A phenylalanine on a β-strand, flanked by other nonpolar residues and lying near proline-containing loops, was the most distinctive feature of the site on the target, a bacterial DUF995 domain-containing protein. A nanobody was modelled against it and altered by one or two replacements at a time. All structures and outcomes described here are computational predictions, and none has been tested experimentally.

Target sequence: MKRMLLASAILALSAGAALADNLAGYYGNTVVITAPDGKVTKSKVNADKSYSSVLPDGTTTQGTWAWKDDKTACFTQVTPAPAADQAPACFAIDAHKVGDSWSTKTPDGKAEIKYSLVAG

Starting nanobody: DVQLVESGGGLVQAGGSLGLSCAASGTDVSNYDAGWYRQAPGKQREMVATSFNRFIISYADSAKGRFTISRDNAKNTVYLQMNSLKPEDTAVYYCNYAKRLSADDYENYWGQGTQVTVSS

A model of the two together, with the target as the first chain:
């Protein structure tokens, strides 16, 4: 009880109303990702730790995700079966809500990857 | 430290094909962005193909339909397959690995470059 209360109190305070879940606005919704060349990937991230993506060629992938740290989520493909030694795909996650659009620069700083969060 | 070894450059006739590779060592780059850039004499370095963690792939207009970027995470290696080569593809080709630090900031690693020369 005392050890559980101390651990639970720390976890409850950490997991309580003050804990930011940067994926909270994404659950059940779709991130539309537009590459600099206009090709589109659509990804759904779910609270049950599942995800799915539709790639520009129409290929569908599915898998699971987990936090690596408080800002980074990593996505592990399950279907289709990943290549041997395929590492999880990890992304820095900023909090967003449906209706938001944002972008990141490419490594050379000359173009952008564009994102939007849309309902469903 | 990340160390990059490029290979595969050379002289090829117009219409020919050439495959470039860039092996990284010193750290696991499977979650870095990877790309190929080129610089012709007197021109600025330009993006040719970028792979953002395998799911987001973008090509320059000049490369679309002819070049294919791919990755082998088990070998810590990024590839550029170049088909239907033209004299205007003549340039030094550089591989890039980039660790995204924020939306607009990267820790970039560049290869030393490999010459591709396409004769008419």

Numbering runs sequentially along each chain and follows no antibody scheme. At the start, the nanobody's CDR2 covered that phenylalanine, F91, and reached across to the target's P36 and D37, while CDR3 hydrogen-bonded to the backbone of the target's K105 and P107. Each variant was compared with the working design, the best obtained up to that point.

With R54T/F55W, in CDR2, the modelled interface improved. R54 had rested on the target's Q86, whereas threonine only grazed A87 and A89. Tryptophan kept the old phenylalanine's contacts with the target's A89 and F91 and extended to Y51 and F75. The larger ring plausibly filled this aromatic patch better, although the replacements were not tested separately. Both were carried forward.

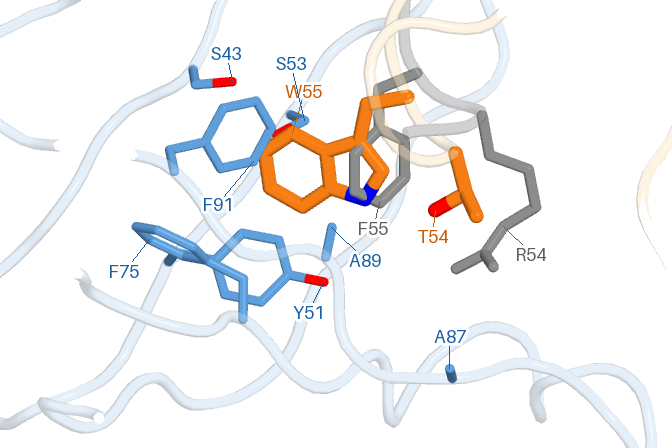
R54T/F55W near the target's Y51, F75, A89 and F91, with old side chains in gray, new ones in orange and target residues in blue. Each close-up shows one of several predicted models, with close polar atoms joined by dashes; the description keeps to bonds found in a majority of the models.

F52E/I56V, also in CDR2, made the modelled interface deteriorate sharply and was discarded. F52 had lain against the target's P36, T106 and I113; glutamate left these for F91. Valine retained isoleucine's contacts with the target's I33 and A35. Placing a charge on a nonpolar surface was a likely cost, but the shorter valine may have contributed.

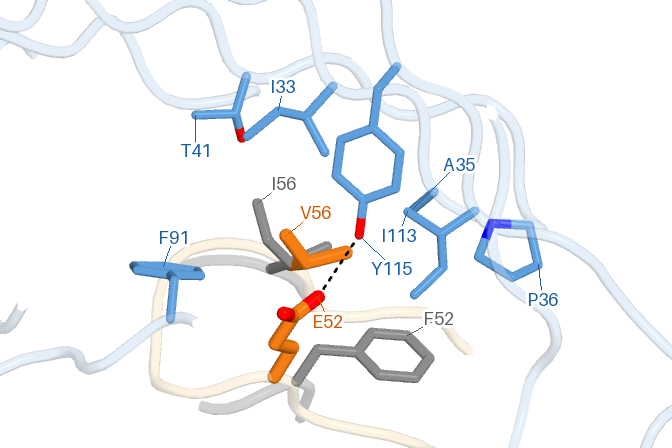
F52E/I56V with the target's I33, A35, P36, F91 and I113.

I56N/R100K likewise brought a large deterioration, and no reliable binding arrangement was predicted. In the working design, I56 touched the target's I33 and A35, and R100 in CDR3 hydrogen-bonded to the target's T104. Asparagine is a polar substitute for an aliphatic contact, and lysine offers fewer hydrogen-bonding options than arginine, so either could have been responsible.

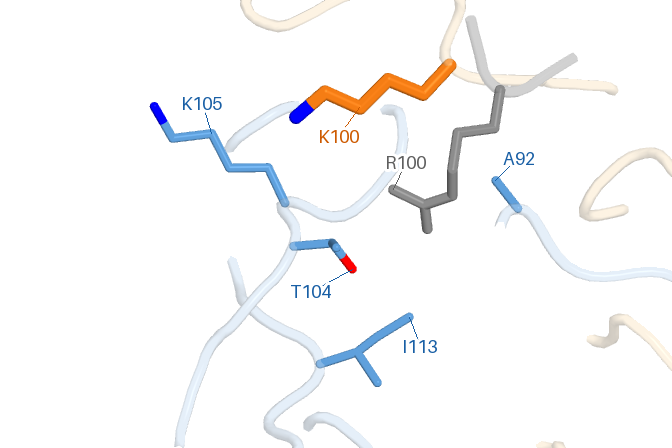
R100K, laid onto the earlier design's pose, near the target's T104 and K105.

The modelled interface deteriorated with S58F alone, in CDR2. Serine had touched the target's P36 and D37 and hydrogen-bonded to the D37 backbone. Phenylalanine gave up that bond and settled on P36, T106 and I113, while the nanobody's F52 lost P36. The new ring seems to have competed for a surface that was already covered, and serine was retained.

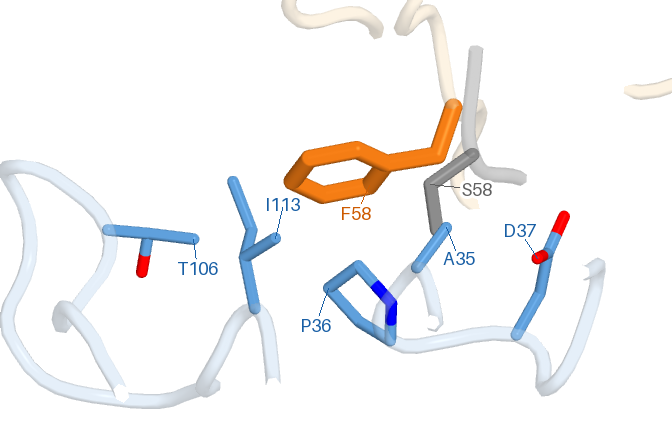
S58F beside the target's P36, D37, T106 and I113.

After F52W/I56S the modelled interface deteriorated greatly, leaving no dependable pose from which to read contacts. Tryptophan may have been too bulky for F52's place against the target's P36, T106 and I113, or serine too small and polar for I56's place against I33 and A35. Neither was kept.

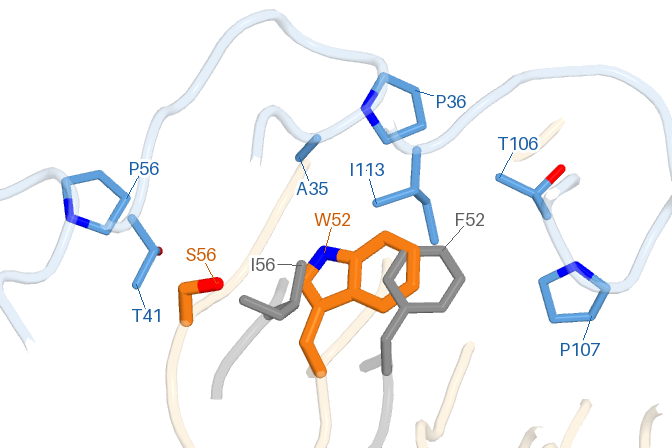
F52W/I56S with the target's A35, P36, T106 and I113.

N108H, in CDR3, caused the modelled interface to deteriorate and was set aside. Histidine preserved asparagine's hydrogen bond to the backbone of the target's P107 and added packing there, as did the nanobody's D33 and T50. However, the nanobody's R45 and S58 lost their hydrogen bonds to the target's K110 and D37. The larger side chain may have shifted the nanobody enough to outweigh the local gain.

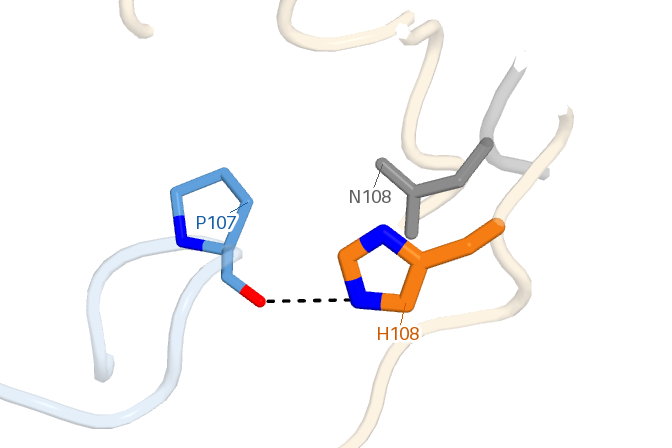
N108H next to the target's P107.

When D33F/S58F was introduced, the modelled interface improved greatly. In CDR1, D33 had scarcely reached the target's P107, whereas phenylalanine packed against P107 and I113. F58 again gave up serine's hydrogen bond, but now spread over the target's A35, P36, D37, T106 and I113. The nanobody's F52 moved from P36, T106 and I113 to F91, and W55 gained a backbone hydrogen bond to the target's T41.

Since S58F alone had been unfavorable, adding D33F made the difference, though whether it would have helped by itself was unknown. The rings apparently shared out the nonpolar surface more effectively once the aspartate was gone. This variant became the working design.

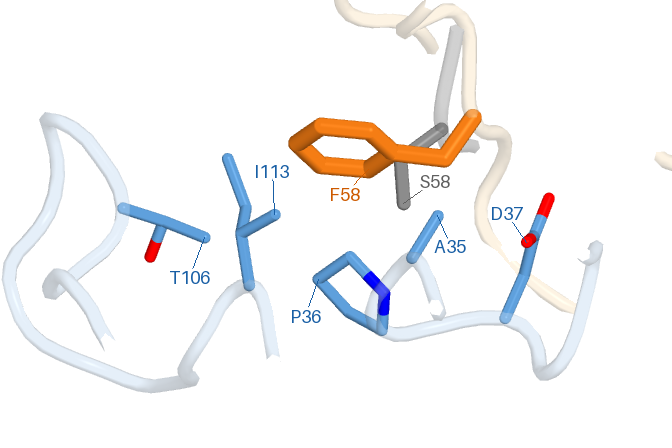
S58F among the target's A35, P36, D37, T106 and I113.

I56R/Y106T produced a severe deterioration, with no trustworthy pose, and was rejected. I56 had by then been packing against the target's I33, F91 and I113, an unpromising environment for a charged arginine. Y106, in CDR3, had lain along the target's K105, T106 and P107 and hydrogen-bonded to the K105 backbone, a span that threonine probably could not cover.

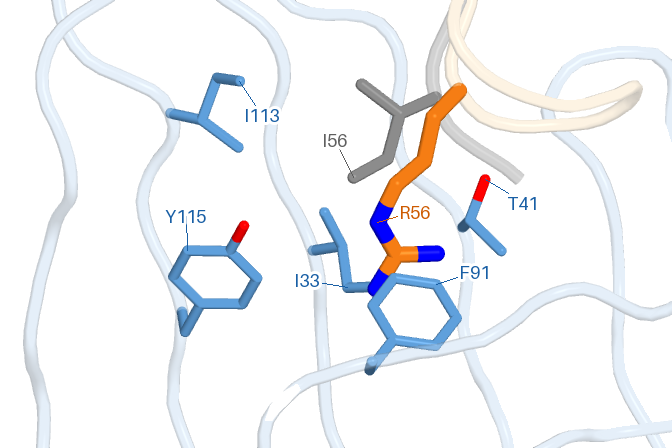
I56R, laid onto the earlier design's pose, near the target's I33, F91 and I113.

Under Y59N/Y106D the modelled interface again deteriorated markedly. In CDR2, Y59 had made a backbone hydrogen bond to the target's D37, but asparagine only brushed D37 and K39. Aspartate kept none of Y106's contacts with the target's K105–P107 stretch. The nanobody shifted, and its F33 left P107 and I113. The tyrosines may have helped hold the pose, and both were retained.

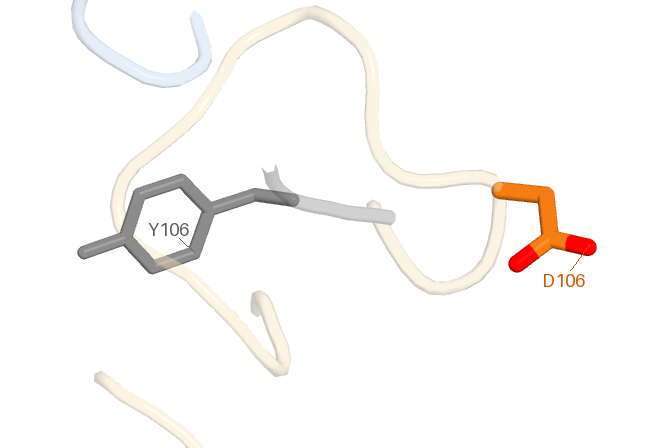
Y106D, with the old binder laid onto the new pose and no target residue close enough to be drawn.

F58V by itself was enough for a large deterioration. Of the target surface that phenylalanine had covered, from A35–D37 across to T106 and I113, valine reached only P36. The nanobody's W55 also lost its hold on the target's T41. Hydrophobic character alone thus appeared insufficient without the ring's reach, and F58 stayed.

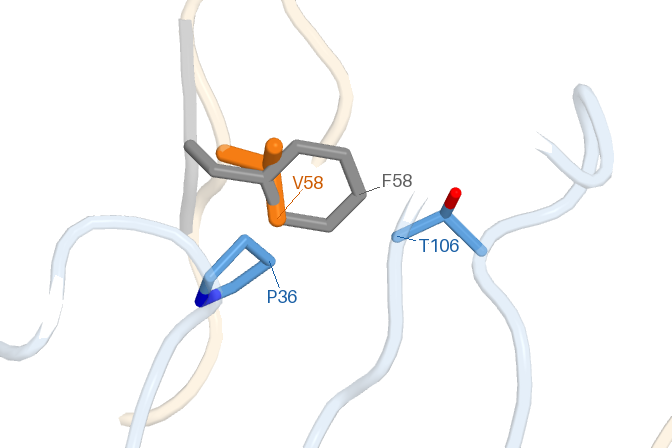
F58V, with the old binder laid onto the new pose, near the target's P36 and T106.

The modelled interface also deteriorated steeply with W55P/F58V. Tryptophan had contacted the target's T41, S43, Y51, F75, A89 and F91, whereas proline, which lacks both an aromatic ring and a backbone NH, merely skimmed T41, L55 and F91. V58 again touched only P36. Because F58V was already damaging, proline's share could not be established, and the variant was dropped.

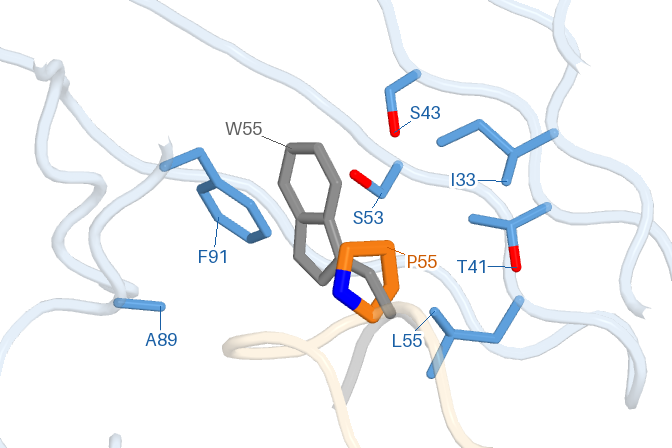
W55P with the target's T41, S43, L55, A89 and F91.

For F52V/F58M, the result was a pronounced deterioration. Valine lost F52's packing on the target's F91 and hardly met C90, while methionine kept only P36 of F58's contacts. A new salt bridge between the nanobody's R100 and the target's D94 evidently did not compensate. Flat rings seemed better suited to these surfaces than aliphatic chains, and both phenylalanines remained.

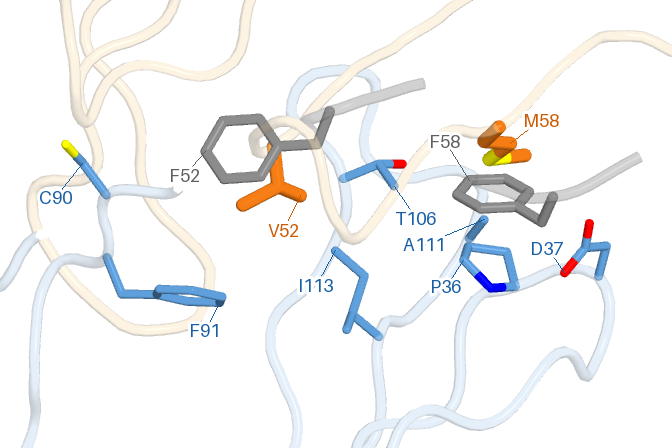
F52V/F58M near the target's P36, C90, F91, T106 and I113.

I56L/Y59M led the modelled interface to deteriorate substantially and was not adopted. Leucine only grazed the target's F91, where isoleucine had packed against I33, F91 and I113, and methionine lost Y59's backbone hydrogen bond to D37. The nanobody's W55 also withdrew from the target's Y51 and F75. Isoleucine's β-branched shape may have mattered in positioning CDR2, but the change at 59 prevented a firm attribution.

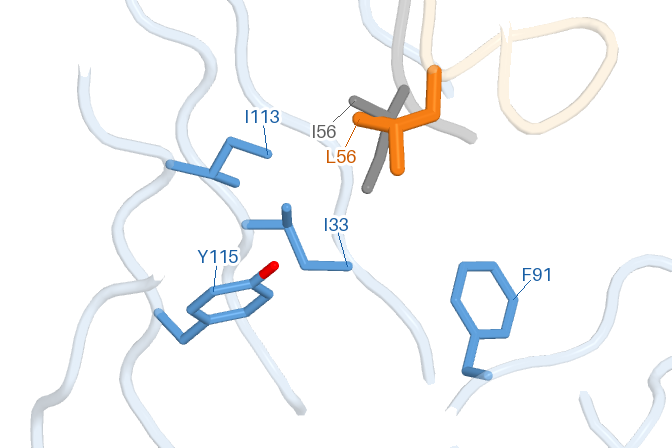
I56L with the target's I33, F91 and I113.

A large deterioration followed F58E/Y106G, for which no credible pose emerged. Glutamate put a negative charge where F58 had covered largely nonpolar surface beside the target's acidic D37, and glycine removed the side chain that had lain along the target's K105–P107. Both probably worked against the interface, and the working design was unchanged.

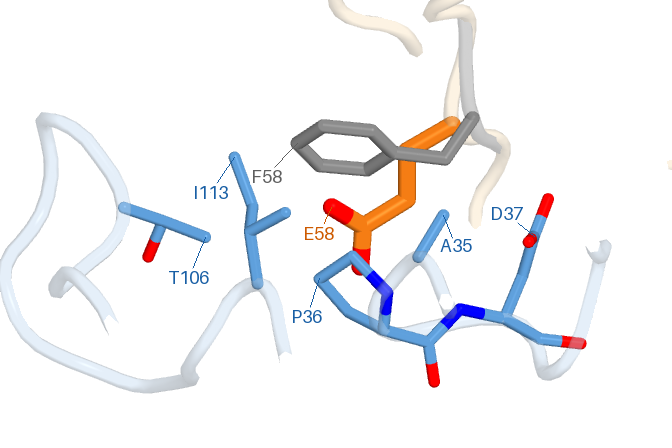
F58E, laid onto the earlier design's pose, near the target's P36, D37, T106 and I113.

With D28P, in CDR1, the modelled interface improved, and the replacement was kept. Neither aspartate nor proline made a stable contact with the target, so direct contacts did not explain the result. Elsewhere, the nanobody's N31 gained packing on the target's C90, and N53 hydrogen-bonded to the backbone of A87 and P88, while T54 lost Q86, W55 its packing on T41, and F58 its contact with I113. Proline may have acted indirectly by restricting the loop.

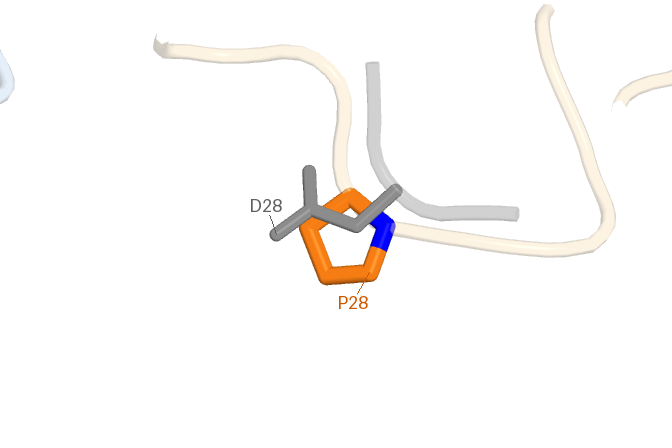
D28P, with no target residue close enough to be drawn.

F52I/W55F made the modelled interface deteriorate heavily and was discarded. Isoleucine traded F52's contact with the target's F91 for I113. Phenylalanine touched only the target's L55, losing tryptophan's backbone hydrogen bond to T41 and its packing on S43, Y51, F75, A89 and F91. The nanobody's N53 also lost its bonds to A87 and P88. Uncovering the aromatic patch was the probable cost, though it could not be assigned to one replacement.

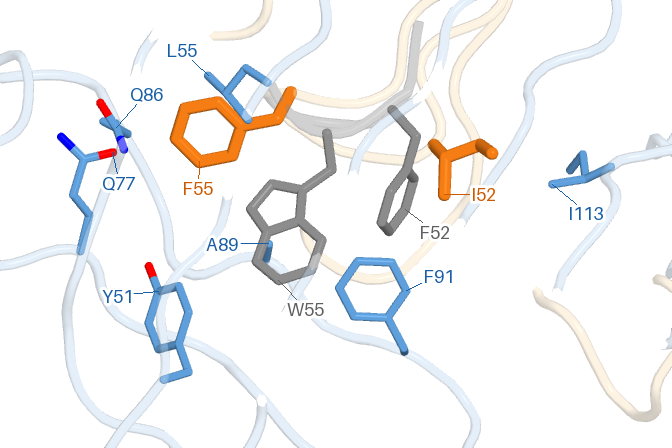
F52I/W55F with the target's Y51, L55, A89, F91 and I113.

The best design overall carried D28P/D33F/R54T/F55W/S58F. Its interface was predicted with confidence and was greatly improved over the starting model.

Final nanobody: DVQLVESGGGLVQAGGSLGLSCAASGTPVSNYFAGWYRQAPGKQREMVATSFNTWIIFYADSAKGRFTISRDNAKNTVYLQMNSLKPEDTAVYYCNYAKRLSADDYENYWGQGTQVTVSS

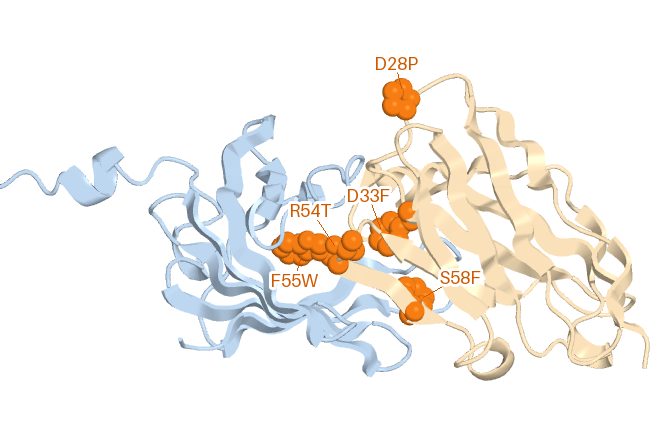
The whole final complex, with the target in pale blue, the nanobody in pale orange and side chains that differ from the start as orange spheres.

Taken together, the predictions favored broad aromatic coverage of this target. The nanobody's W55 occupied the patch around the target's Y51, F75, A89 and F91, with F52 also on F91 and I56 against I33 and I113. Phenylalanine at nanobody position 58 covered the target's A35–D37 and T106, but was favored only alongside F33, which lay on P107 and I113. Around these side chains, the preferred model used hydrogen bonds involving backbone atoms: from the nanobody's N53 to the target's A87 and P88, from Y59 to D37, and from A103, D104, Y106 and N108 to K105 and P107. Proline was favored at nanobody position 28, outside the contact surface.

The predictions disfavored shrinking F58 to valine and enlarging N108 to histidine. They also went against every variant that put a charged or small polar residue at nanobody position 52 or 56, or that replaced W55, Y59 or Y106, although these were all paired replacements. Even conservative substitutes for I56 appeared only in poorer models, suggesting that side-chain shape mattered here as well as hydrophobicity.